Designing a small binder for a Clostridium innocuum capsid protein

How can a small helical protein grip a surface where oily side chains lie among charged ones, and where a chain terminus adjoins a set of strands? That is the problem posed by this site on the minor capsid protein of Clostridium innocuum, here possibly a single domain, and the binder has 81 residues with which to solve it. All structures and changes in binding described here come from computation, not experiment.

Target sequence: MMSPRFLRPHQIAIRYRLGEDDSGKLKEASAIIKYVKVDETYGIKLSKRGITSDDKALITIDCNDFIADKKLVEKVSNAETEFSIHVDDTIVYNDKEYLITSVSNINPLRDKPEFIEIICQ

Starting binder: GKLDEDLAYKVAKKMGVPPSERDKIVKMLKRYIKEMADELAKYPNITEKDIKKMMAYILFFQGRISAKELLKIIKILEENQ

Folding the sequences together gives this model.
């Protein structure tokens, strides 16, 4: 049994970096990712534990069950069909923009499932 | 109901939740009883193991246990048939 979708009810966009154009201007593209969990109380939880941080949100992806309009890859070779998730990319959720500060790939001790945890500010 | 509450306490205990925190965890799990039932109804051969896995997922996505704790629980449940 995978994690149920009612626990991951959110949709995000990611604006990911592709490098620079011929003029040295940063190139970006966008993808939409459905059935993720967005926890915007993450920064408050850290503060209550006495942890000083500018991090505001935690996003969790079940790698075995999400829907995106592009394929998730480590390095994008075709921005029309592929997207990636890296530090310094931007998350867009409910008209708010968050800067990704950490991406962690969480592997099970046995088989699937596998999660990606994104911390952003 | 009362039976669902007893199962939630057993799950919280099995997952190592301290006695002082168990009421909060059970209250959270009870909030999702309808959603759990609707999700479980999609599968014809649901076991107690599957219900325990779902409760562990609820706790994880609500920030009550870590990903490491979740994966340990899932591994234990899959080994006990």
């Amino acid at each position: 049994m995978m994690s149920p979708r009612f626990l991951r009810p959110h949709q995000i966009a990611i604006r990911y970096r592709l490098g620079e154009d011929d003029s040295g201007k940063l190139k970006e593209a966008s993808a939409i990712i459905k059935y993720v969990k967005v926890d915007e109380t993450y920064g408050i939880k850290l503060s209550k534990r006495g942890i000083t941080s500018d991090d505001k949100a935690l996003i969790t992806i079940d790698c075995n069950d999400f829907i995106a309009d592009k394929k998730l890859v480590e390095k994008v070779s075709n921005a029309e069909t592929e997207f990636s998730i890296h530090v310094d990319d931007t998350i867009v959720y409910n008209d708010k923009e968050y800067l990704i500060t950490s991406v962690s790939n969480i592997n099970p001790l046995r088989d699937k499932p596998e999660f990606i945890e994104i911390i952003c500010q | 109901g009362k039976l669902d509450e007893d199962l939630a306490y057993k799950v919280a205990k099995k997952m190592g939740v301290p006695p002082s925190e168990r009421d909060k965890i059970v209250k959270m799990l009870k909030r999702y009883i309808k959603e759990m039932a609707d999700e479980l109804a999609k599968y014809p051969n649901i076991t107690e193991k599957d219900i325990k896995k779902m409760m562990a997922y609820i706790l994880f996505f609500q920030g009550r246990i870590s990903a490491k704790e979740l994966l340990k629980i899932i591994k234990i449940l899959e080994e006990n048939q």

Each variant is made from the running best, initially the starting binder, and compared with it. All mutations are in the binder.

1. What follows from E39R in helix 2 and Q62R in helix 3? The variant ranks far lower. E39 lies against target P4 and F6, whereas arginine keeps only F6. Q62 grazes target K37 and K45, and its replacement brings a positive charge close to K37. Repulsion is plausible, though the two effects cannot be separated.

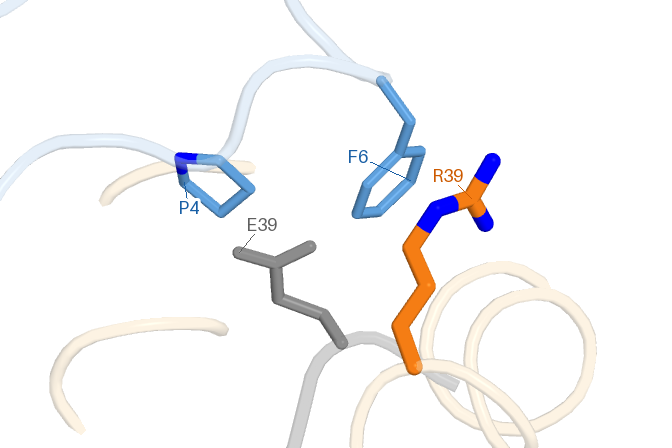
E39R beside target P4 and F6, with the old side chain gray, the new one orange and target residues blue. In every panel, a dashed line is a polar contact in that particular model; the discussion ignores those that don't recur across predictions.

2. How does F61L in helix 3 fare alongside K75R in helix 4? Predicted affinity falls. The F61 ring touches target S3, L7, R8, K37, T60 and F115, while leucine retains just L7, R8 and T60. Position 75 makes no lasting contact in either form, so the smaller side chain at 61 is the likelier cause.

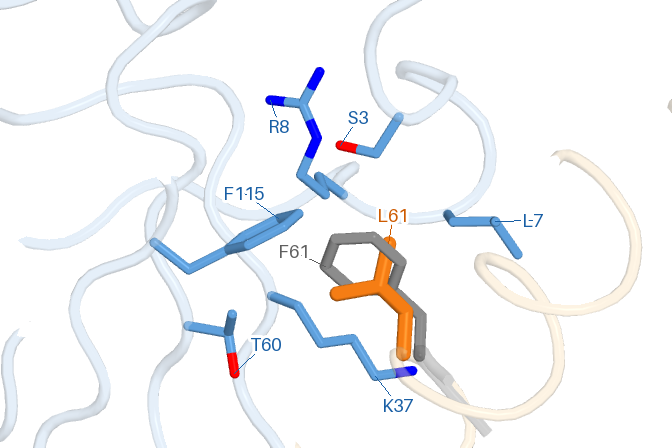
F61L with target S3, L7, R8, K37, T60 and F115.

3. What happens with Y32I in helix 2 and K75Q? The pair is predicted to be very damaging. Y32 rests against target F6 and K75 has no regular partner, but the variant cannot be placed reliably on the target. Losing the aromatic ring is a reasonable suspect, with no new contacts to confirm it.

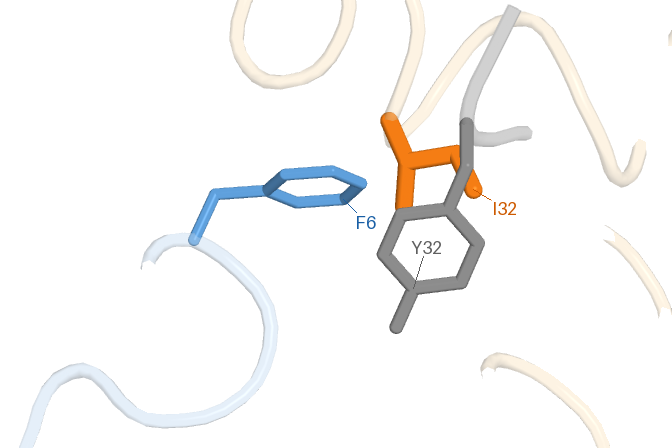
Y32I near target F6.

4. What comes of combining K10E in helix 1 with Y32F and F61Y? The variant is predicted to bind better and becomes the running best. Position 10 stays out of contact. F32 keeps target F6 and adds L7, suitably oily neighbors for a ring without a hydroxyl. Y61 gives up target F115 but forms a hydrogen bond to S3. Either ring change could contribute, and neither is isolated.

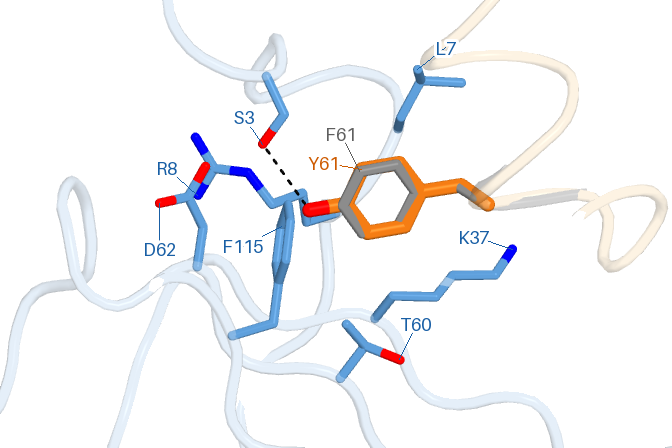
F61Y with target S3, L7, R8, K37, T60, D62 and F115.

5. How does helix 3 respond to M54V and Y57V? Predicted affinity falls sharply. M54 covers target M1, P4 and F6, while Y57 lies along M2, S3 and P4 and hydrogen-bonds to the M1 backbone. The variant yields no trustworthy binding arrangement. Valine may be too short for these contacts, and its branched shape also suits helices less well.

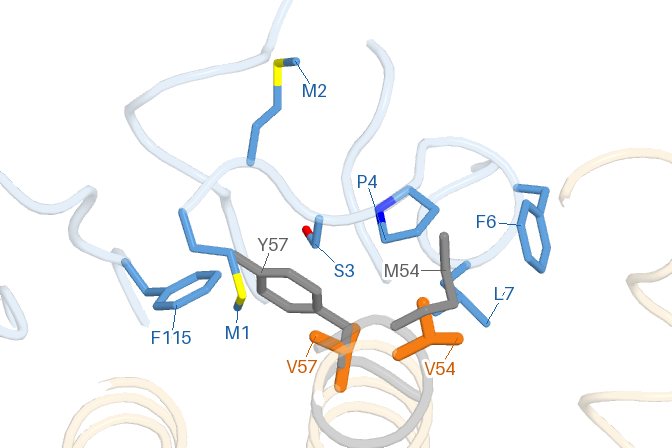
M54V and Y57V with target M1, M2, S3, P4, F6, L7 and F115.

6. What does Y57N do by itself? It ranks lower. Asparagine still meets target S3 and P4, but loses M2 and the hydrogen bond to the M1 backbone. Although it can form hydrogen bonds, it apparently lacks tyrosine's reach and broad face.

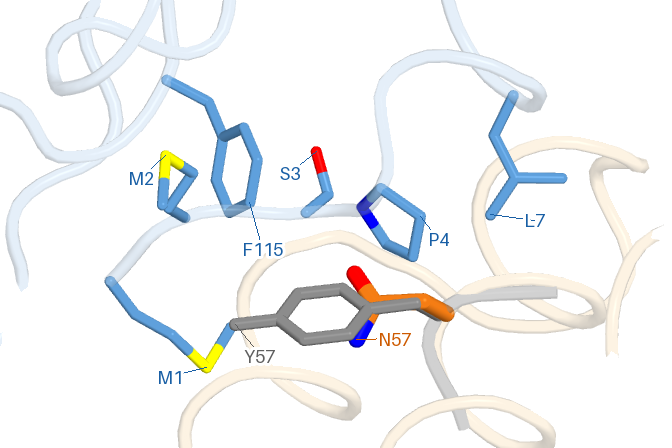
Y57N with target M1, M2, S3, P4, L7 and F115.

7. What is the effect of L71F in helix 4? This variant is predicted to bind much worse. Leucine sits against target E114 and F115, and with phenylalanine no dependable complex emerges. Both residues are hydrophobic, which suggests that the rigid ring has an unsuitable size or shape.

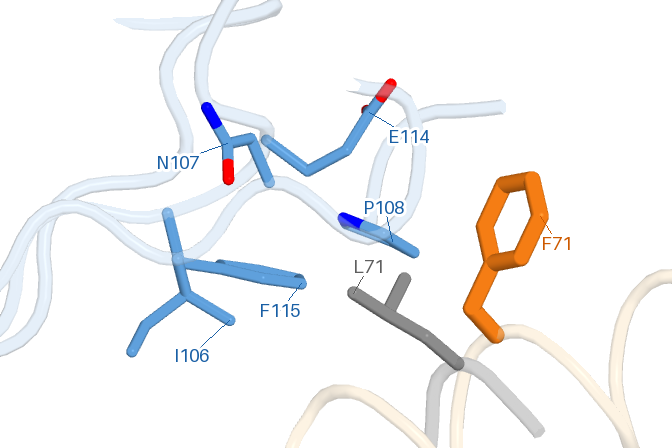
L71F with target I106, N107, P108, E114 and F115.

8. Where does M36N in helix 2 leave the design? The mutation is predicted to be advantageous and joins the running best. Methionine only brushes target F6, whereas asparagine hydrogen-bonds to the backbone of target M2, plausibly a better use of the position. Nearby contacts rearrange too: binder F32 gains M1 and M2, and binder R31 meets F6 as E35 and E39 leave it.

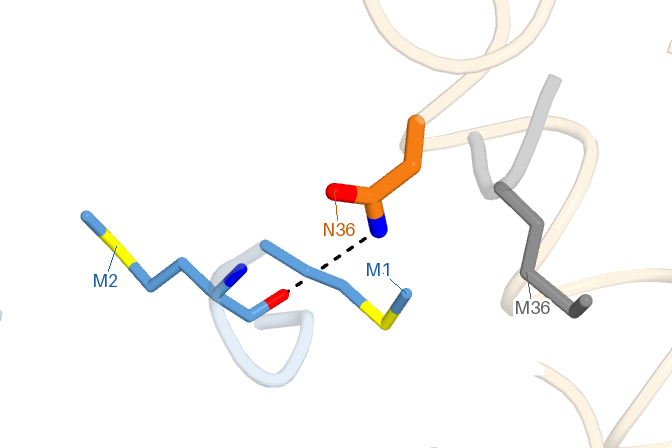
M36N with target M1 and M2, the old binder overlaid on the new pose.

9. What results from F32V together with the loop mutation G63L? The variant ranks much lower. F32 spans target M1 through P4 as well as L7, but valine holds none of them, and the binder shifts. G63's faint contact with target K45 also disappears. The result fits a need for a ring at 32, although replacing a flexible glycine could also strain the loop.

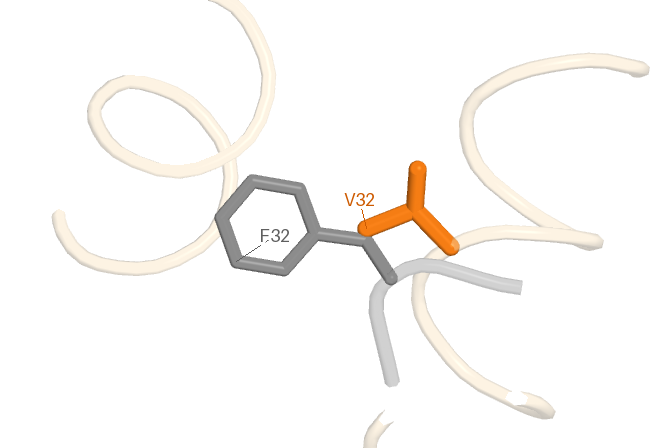
F32V, with the old binder overlaid on the new pose and no target residue near enough to draw.

10. How do F32Y and the helix 3 mutation D50L compare? They are predicted to be tolerated, ranking about level, and the running best is unchanged. Tyrosine keeps target S3, P4 and L7 while releasing M1 and M2. Leucine at 50 loses aspartate's contact with target M1. Either aromatic ring seems workable at 32.

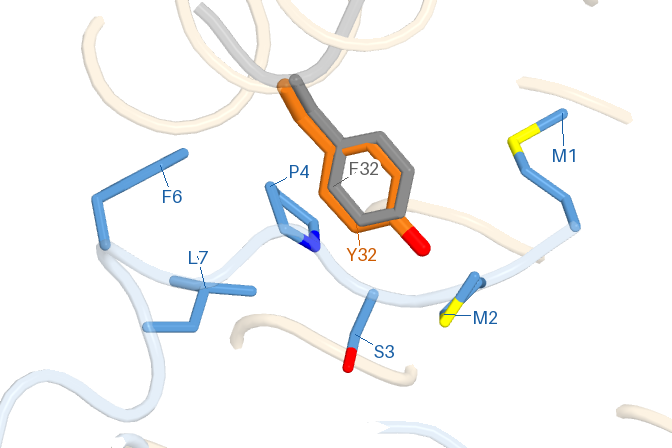
F32Y with target M1, M2, S3, P4, F6 and L7.

11. What about Q62L alone? Predicted affinity falls steeply. Both side chains merely skim target K45, so the local contacts do not explain the loss. Elsewhere, binder F32 loses target M2 and binder D50 loses M1, perhaps reflecting an indirect change in how the helices sit.

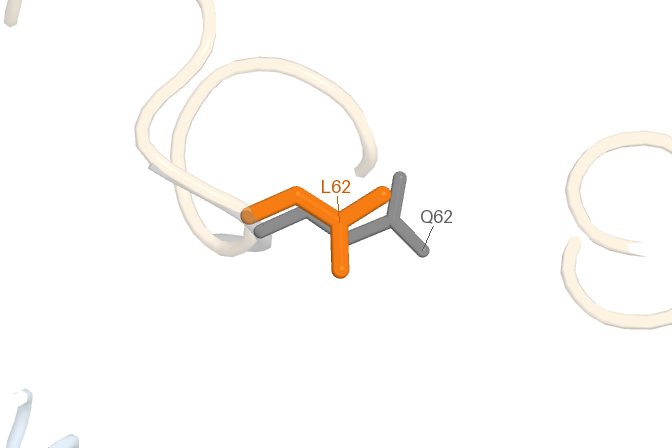
Q62L, with no target residue near enough to draw.

12. What do the loop mutation I46K and L71I bring? The variant ranks higher, and both are carried forward. Position 46 has no persistent target contact before or after. Isoleucine at 71 keeps target E114 and F115 and adds M1. The binder also shifts, bringing its F32, E39 and L40 against target F6 while F32 leaves M1 and M2. The new seating may explain the gain, but neither mutation can claim it alone.

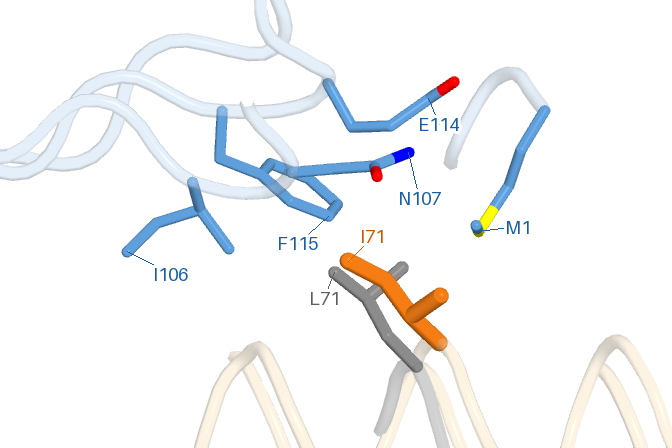
L71I with target M1, I106, N107, E114 and F115.

13. How does the design take E39A, Y43W in a loop and A67R in helix 4? It is predicted to bind far worse. Alanine at 39 still touches target F6. Tryptophan keeps target P4 but loses Y43's contact with F6 and its hydrogen bond to the R5 backbone. Arginine trades A67's contact with target I106 for N105, F115 and E117, hydrogen-bonding to N105, while binder I71 loses M1 and F115. The new contacts evidently fail to offset the combined losses.

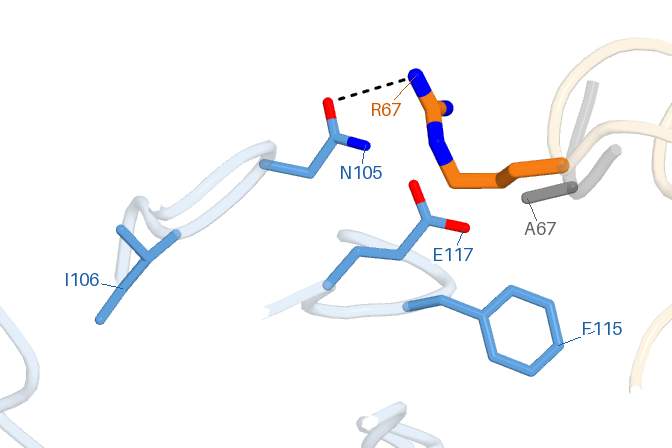
A67R with target N105, I106, F115 and E117.

14. What happens when L40V in helix 2 accompanies K68R in helix 4? Predicted affinity rises, making this the running best. Valine keeps leucine's contact with target F6, and position 68 has no stable target partner either way. A smaller hydrophobic group might fit F6 more comfortably, but the contacts do not reveal the source of the gain.

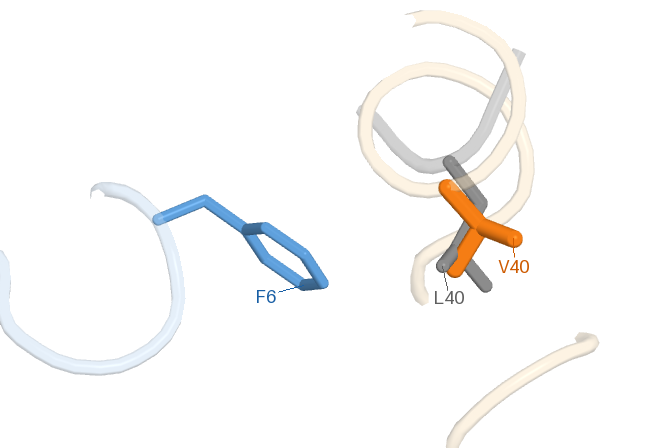
L40V beside target F6.

15. What does E39M do on its own? It is predicted to be strongly damaging. Methionine touches target F6 just as glutamate does, but binder F32 loses target L7, and binder Y43 loses its hydrogen bond to the R5 backbone. Glutamate may help position its neighbors in a way that an oilier side chain cannot.

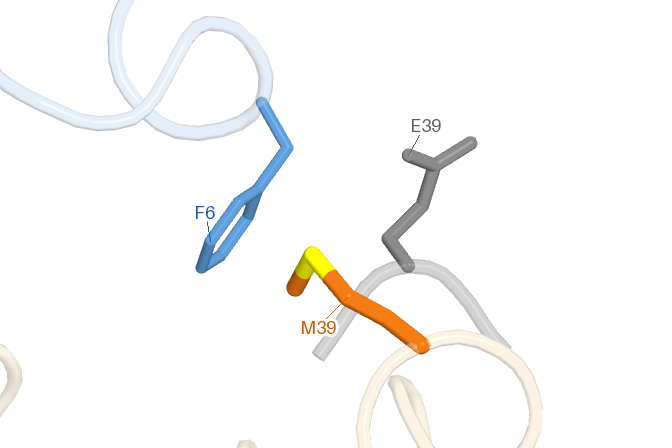
E39M beside target F6, the old binder overlaid on the new pose.

16. How do Y57I and A67H work together? The variant ranks far lower. Isoleucine preserves tyrosine's contacts with target M1, S3 and P4. Histidine keeps target I106 and adds a hydrogen bond to E117, yet binder I71 loses M1 and F115, as in the variant containing A67R. Bulk at 67 may displace helix 4, though losing the ring at 57 could matter too.

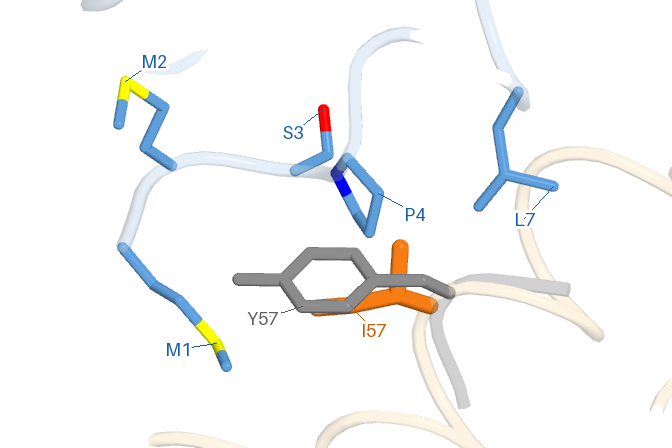
Y57I with target M1, M2, S3, P4 and L7.

17. What is the outcome of E39Q, Y57F and I71Y? The variant is predicted to bind worse. Glutamine keeps target F6, and phenylalanine keeps target M1, S3 and P4. Tyrosine at 71, however, exchanges target M1, E114 and F115 for P108. This echoes L71F in suggesting that a ring fits poorly there, although the lost charge at 39 and hydroxyl at 57 may contribute.

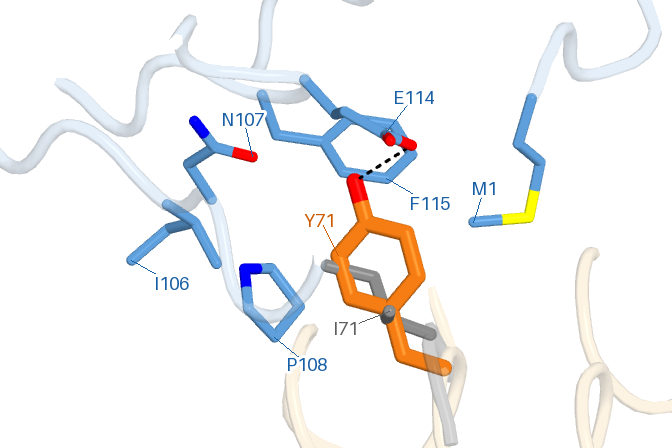
I71Y with target M1, I106, N107, P108, E114 and F115.

The best design overall is variant 14, carrying K10E, Y32F, M36N, L40V, I46K, F61Y, K68R and L71I. It ranks far higher than the start, and its interface is predicted with confidence.

Final binder: GKLDEDLAYEVAKKMGVPPSERDKIVKMLKRFIKENADEVAKYPNKTEKDIKKMMAYILFYQGRISARELIKIIKILEENQ

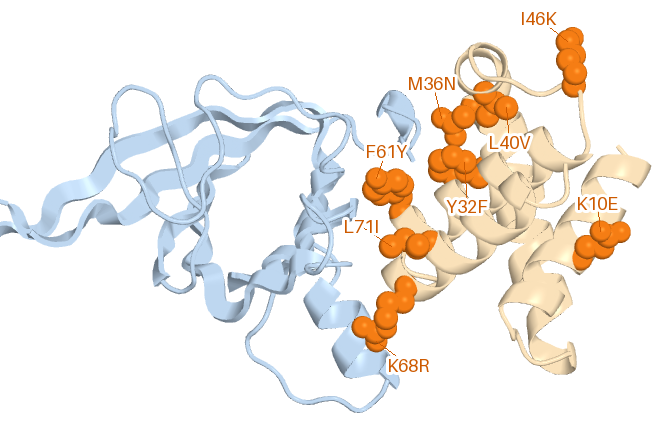
The final complex, with the target pale blue, the binder pale orange and side chains that differ from the start as orange spheres.

What, then, does this target want? The predictions favor a largely hydrophobic cradle for its N-terminal segment, supplemented by hydrogen bonds. Binder N36, E39, V40, Y43 and M54 surround target F6, binder F32 and I58 meet L7, and binder Y57 lies along M1, S3 and P4. An aromatic ring is favored at 32, and tyrosine at 43, 57 and 61, with Y43 bonding to the target's R5 backbone and Y61 to S3. Asparagine is preferred to methionine at 36, although its bond to target M2 is absent from the final model.

On the target's strands, the predictions favor binder F60, L70 and a branched aliphatic residue at 71 around F115, with a small alanine at 67 against I106. Positions 60 and 70, like 58, are never varied, so their role rests on contacts alone. The modelled results argue against replacing E39 or Q62, shrinking the rings at 32, 57 or 61, enlarging A67 or placing a ring at 71. Several of these cautions come from combined mutations, and the firmest rest on the single changes E39M, Y57N, Q62L and L71F.